Designing a minibinder against a lipocalin-family protein

How can a small helical protein fit a surface where oily side chains, which favor burial, lie among charged ones, which favor water? That is the problem posed by the strands and loops of our target, a lipocalin/cytosolic fatty-acid binding domain-containing protein from placental mammals. Every structure and outcome here is a computed prediction, untested by experiment.

The target sequence: MPAGLQSAVLGVVILVQARMAVQPDLDSQKIVGFWREVGVASDHNLALHTPKRLEGLFLTLNGANLTVKVVYNNSGSCETEKIVGSEMDVSGKFIFPGRRELQVLDTDYEHYAILRVSLHWRGSDFEVLKYFSRSLQDENEPGFWKFRELTADTGLYLVARQGRCAQLLKEVSV

The starting binder, 78 residues long: MFSKKEKEEIIKVIKMAVEYVFENPKELGFGKDPTFDEVFNYALAVFIAQTMLPPEKIEELDKLVEKEVKKKFKEEGQ

Predicted starting complex, target first:
Amino acid sequence: MPAGLQSAVLGVVILVQARMAVQPDLDSQKIVGFWREVGVASDHNLALHTPKRLEGLFLTLNGANLTVKVVYNNSGSCETEKIVGSEMDVSGKFIFPGRRELQVLDTDYEHYAILRVSLHWRGSDFEVLKYFSRSLQDENEPGFWKFRELTADTGLYLVARQGRCAQLLKEVSV
Amino acid sequence: MFSKKEKEEIIKVIKMAVEYVFENPKELGFGKDPTFDEVFNYALAVFIAQTMLPPEKIEELDKLVEKEVKKKFKEEGQ
């Protein structure tokens, strides 16, 4: 086998793994509270926009149990859902009923978080990366360049999302 | 479970997603004639990427997507 081919394959694997590495020293207690969804990227080329859109999350952590209060804008109507997951052995990785996983890839706790949401369903893996902000305003997103780099090669971006339902969630929960 | 209003809106989006796959298979990385699984997985992924639903609603969504995809393949003379 040619040595160049083996080296190229190994190099690509290392680069991908490094880009997707979990933040091993995550303090899960510090991710609680309000988050607004700013950006979404996926390998599944999501060219179709839908009227039902996630706008925000409110996270609470009780022991290993992560409660996620989600708000959607459904054609102008704000709707909420509540789901409960459990923190796995790796800090910052949570499993929810229905084979859905949520993993915190990067965060500064005070301004932004980059999350991976994945689902294994009917023999397929669905994966999206999401950028969340603590702020209701779009003025300064200090981690957005990291999100852009993680998602630069493929995927669709949904940025600068209007946050009427996220604003309501923050007001009711604070 | 989804309300009647929610279900009606979800079905509209499913139909749009299914039609989009058939009209744009190349853009989605599919062949000229998309398979049932390709159409189903795309339509489901649209919602999974955009929402964070509890398990029972994901199960209901799965059934709605399957039903609409089956109807589309039947209309195509399958």

Each round alters the parent sequence, the best design so far. Substitutions are always in the binder, and the residues they touch are the target's.

What happens with L44N and E66W, when L44 in the second helix rests on target W121 and E66 in the third forms a salt bridge with target R122? The variant comes out behind in the prediction and cannot be placed reliably. Giving up a hydrophobic contact and a charge pair together probably costs too much.

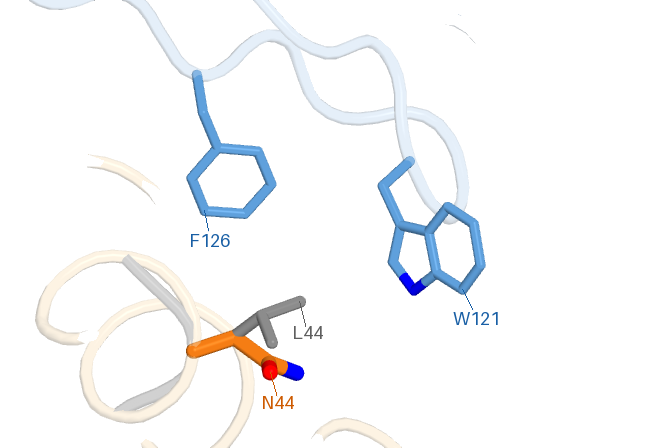
L44N laid onto the parent's pose near target W121 and F126, with the old side chain gray, the new one orange and target residues blue. These views use one predicted model apiece and draw its polar contacts as dashes; the text counts only contacts that most of the models share.

What about I48L and M52F? In the second helix I48 touches target L119, while M52 in the following loop lies against I83 and F96. This is a predicted gain, and the pair enters the parent sequence. The pose shifts, and binder L48 adds target R100. F52 keeps a backbone hydrogen bond to target Y72 and also reaches L54, L57, V70 and L102. Its ring plausibly fills this hydrophobic pocket better, though either substitution could contribute.

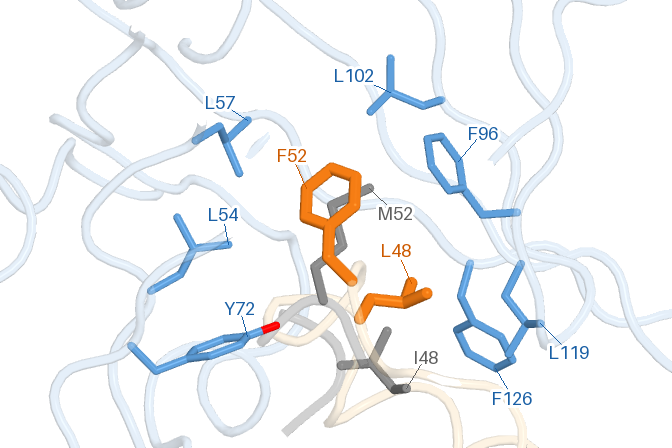
M52F and I48L with target L54, Y72, F96, L102 and L119.

Suppose we make L48W and F52Y at those same two sites, along with N41E, where N41 hydrogen bonds to target W121. What follows? A large predicted loss, with no dependable pose. Crowding by tryptophan, a buried hydroxyl or the new charge could each be responsible.

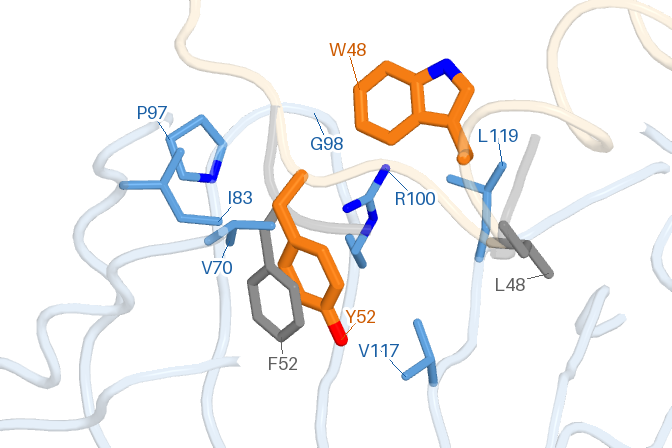
F52Y and L48W with target V70, I83, R100, V117 and L119.

How do F47M and P55D fare, given that F47 leans on target P51 and P55 on target P97? They fall far behind in the prediction, and the binder's position becomes uncertain. Both swaps remove a ring that lies against a proline, perhaps loosening the fit.

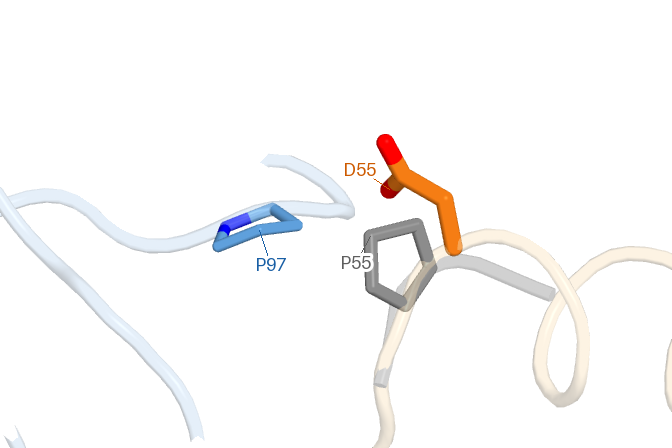
P55D beside target P97.

Now take K26E, L44F and G77K. What should we expect, when K26 and G77 make no lasting contact and L44 now only grazes target L119? The variant comes out far ahead in the prediction, and all three are kept. In a shifted pose, F44 lies against target W121 and F126, while E26 and K77 still lack steady partners. Aromatic packing is the likeliest explanation, although it is not tested alone.

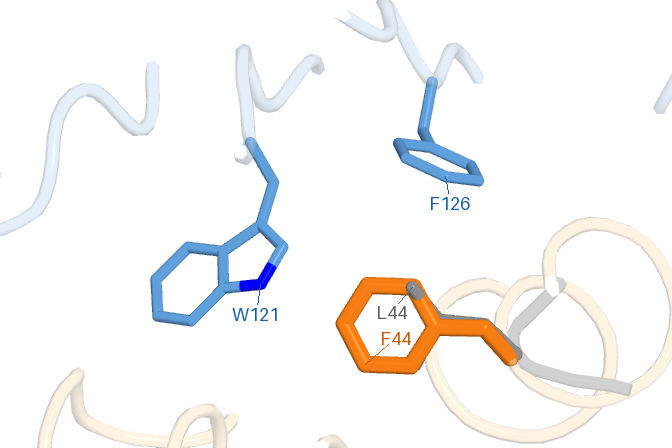
L44F with target W121 and F126, the old binder laid onto the new pose.

In the first helix, E9 touches target P51 and hydrogen bonds to S75, while A17 scarcely reaches target L48. What do E9D and A17L do? They bring a predicted gain and join the parent sequence. D9 preserves both contacts, and L17 settles against target L48, suggesting that the longer side chain closes a gap.

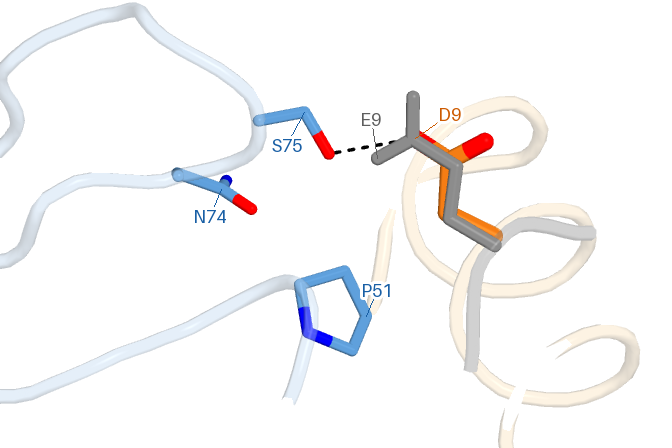
E9D with target P51, N74 and S75.

What of A45V and F52V, where A45 sits against target H44 and F126, and F52 occupies the pocket? The predicted loss is large, and no trustworthy pose emerges. Valine may be too bulky for the first site, too small for the second, or both.

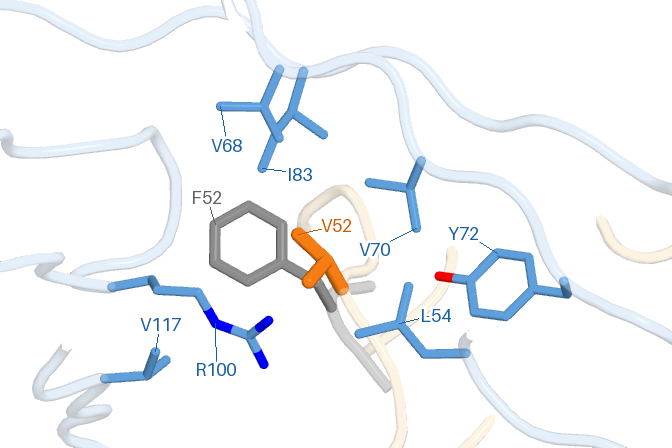
F52V with target V68, V70, Y72, I83 and V117.

Consider F47W, Q50F and P54N. F47 touches target T50 and P51, Q50 hydrogen bonds to the backbone of target L48 and T50, and P54 touches E81. Which way does this go? It comes out behind in the prediction. W47 trades target P51 for K52, N54 merely brushes I83, and F50 meets V40, L46, H49, R53 and Y157. The new packing may not repay the lost hydrogen bonds.

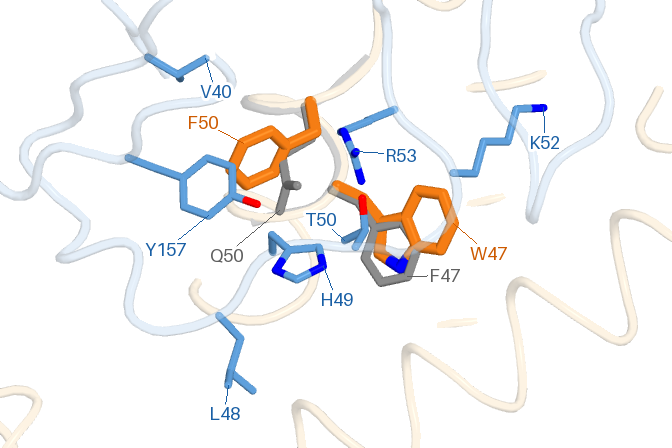
Q50F and F47W with target V40, H49, T50, K52, R53 and Y157.

And D9E with T51D, when D9 contacts target P51 and S75, and the loop residue T51 rests on Y72? The result is a large predicted loss. E9 touches target N74 and S75, and D51 gains a salt bridge to R53, but the pose shifts and binder E6 loses its bridge to target K52. One new charge pair may come at the expense of others.

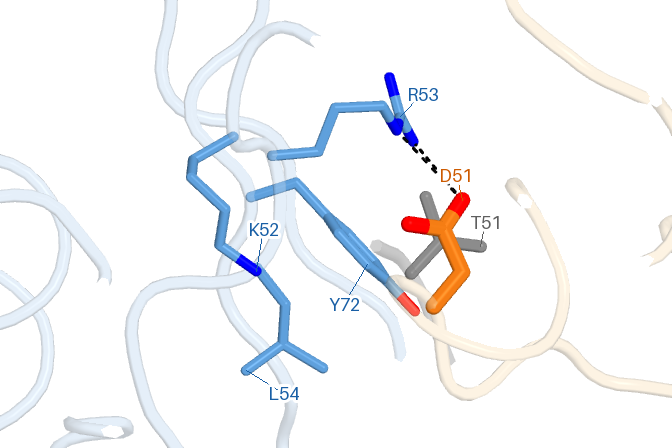
T51D with target K52, R53, L54 and Y72.

Binder L48 lies against target L119 and F126, and T51 against Y72. How does the design respond to L48V and T51F? It drops far behind in the prediction. Both new residues keep those partners and hydrogen bond through their backbones to target R100, and F51 adds K52. However, the first helix loses hydrogen bonds to target N74 and S75, so the cost may be paid at a distance.

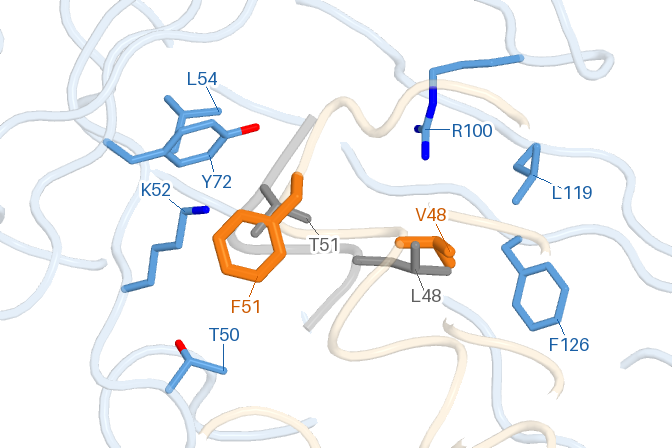
T51F and L48V with target K52, Y72, R100, L119 and F126.

What comes of E38W and I58M, with E38 lacking a steady partner and I58, in the third helix, touching target L119 and W121? A large predicted loss. W38 finds no partner either, while M58 adds target G98. The pose moves and binder L17 leaves target L48. An exposed tryptophan or a more flexible methionine could matter, but the contacts give no clear cause.

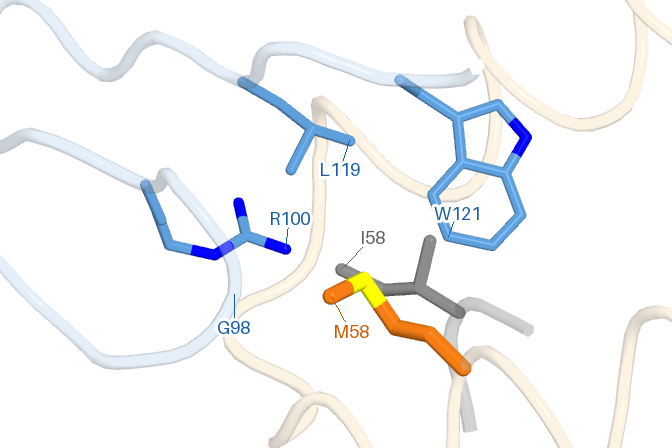
I58M with target G98, R100, L119 and W121.

V13 in the first helix covers target L48 and P51, and F52 sits in the pocket. Where do V13A and F52N leave us? Far behind in the prediction. A13 hardly reaches the target loop. N52 hydrogen bonds to target R100 and touches L54 and V70, but gives up most of the pocket, which is probably a poor home for a small polar group.

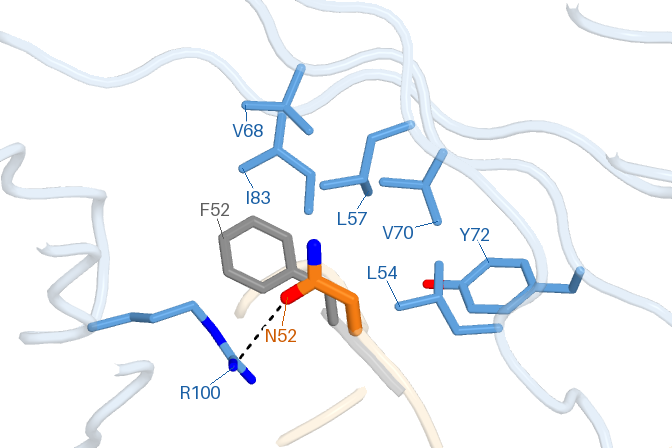
F52N with target L54, V68, V70, Y72, I83 and R100.

How about E38K and A49S? E38 has no regular contact, while A49 touches target L46 and V128 and hydrogen bonds through its backbone to K130. The prediction is essentially level, so the parent sequence stays. S49 reproduces those contacts and K38 makes no steady ones, which suggests that both are tolerated.

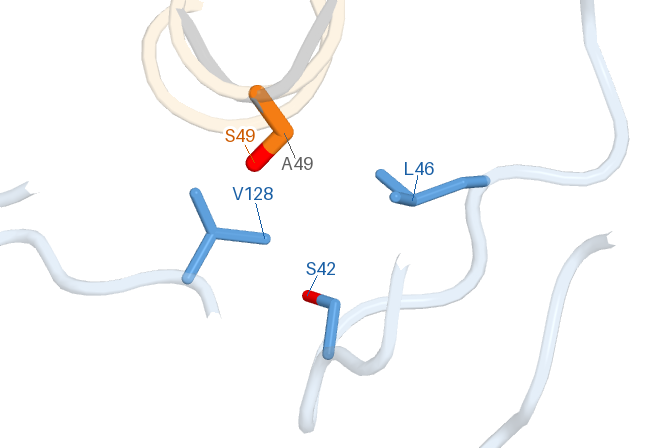
A49S with target S42, L46 and V128.

What if Q50N, T51S and I58Y arrive together, replacing residues that engage the target's loop backbone, its Y72, and its L119 and W121, respectively? The design suffers a large predicted loss. N50 touches only target A47, S51 keeps Y72 and adds a backbone bond to R100, and Y58 exchanges L119 for G98. Asparagine may be too short to make glutamine's hydrogen bonds, though the other changes could share the blame.

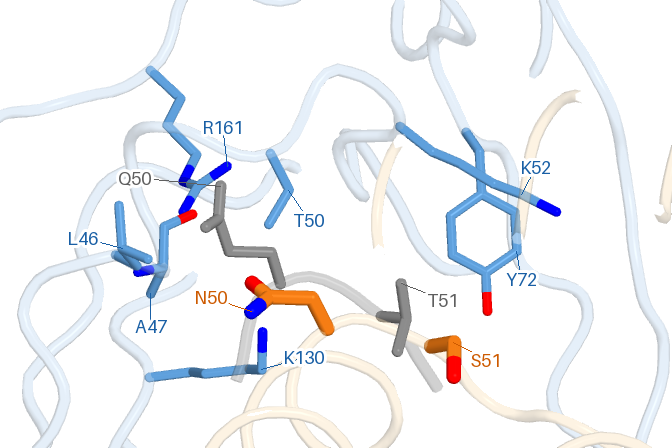
Q50N and T51S with target L46, A47, T50, K52 and Y72.

Binder L48 touches target L119 and F126, Q50 bonds to the target's loop backbone, and L53 rests on target K52. What is the effect of L48W, Q50E and L53F? They come out far behind in the prediction. W48 spreads across the target's strands, reaching V117 and V128, and F53 adds Y72. Yet E50 loses glutamine's side-chain hydrogen bonds, plausibly because a carboxylate cannot donate them, and the first helix loses its bonds to target N74 and S75. More contact need not mean a better fit.

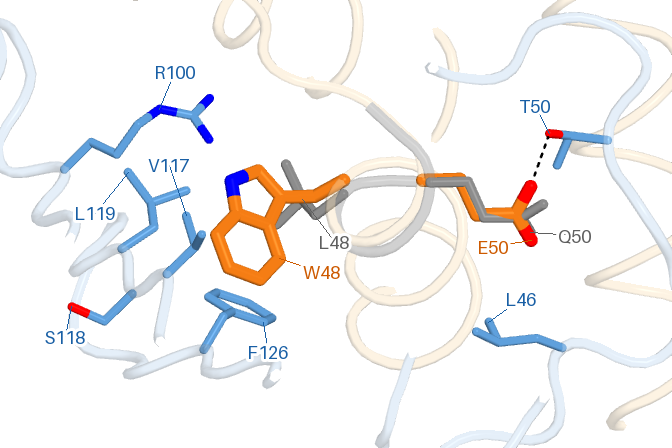
Q50E and L48W with target T50, R100, V117, S118, L119 and F126.

The best design overall comes from the sixth round. It carries E9D, A17L, K26E, L44F, I48L, M52F and G77K, and comes out far ahead of the start in the prediction, with a confidently modelled interface.

Its sequence: MFSKKEKEDIIKVIKMLVEYVFENPEELGFGKDPTFDEVFNYAFAVFLAQTFLPPEKIEELDKLVEKEVKKKFKEEKQ

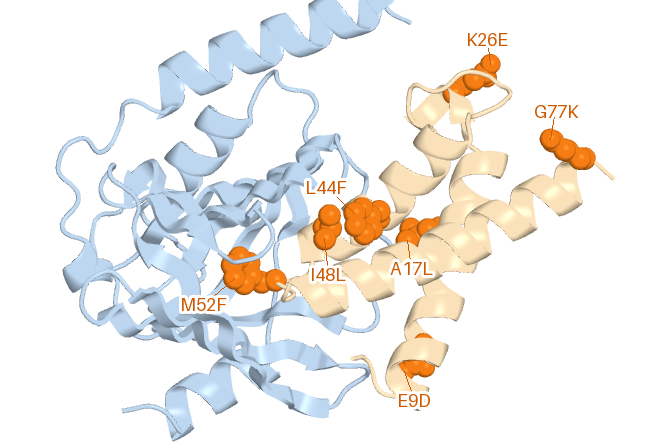
The final complex, with the target pale blue, the binder pale orange and the side chains that differ from the start as orange spheres.

So what does this target want from a binder? Since substitutions always come in groups, each position's role is an inference. The predictions favor a hydrophobic center: phenylalanine at binder position 52 for the pocket around target V70, I83 and F96, another at 44 against target W121 and F126, and medium aliphatic residues at 48 and 58 beside target L119. They also favor binder V13, L17 and F47 along the target's loop, with small side chains at 45 and 49.

Around that center, they favor glutamine at binder position 50 for hydrogen bonds to the target's backbone, threonine at 51, and the prolines at 54 and 55. The best model also pairs binder E6 with target K52, binder K57 with target E81, and binder E59 and D62 with target R122. The changes to avoid, on these predictions, are small or polar residues at 52, tryptophan at 48, and extra bulk or charge that wins a local contact while disturbing hydrogen bonds elsewhere.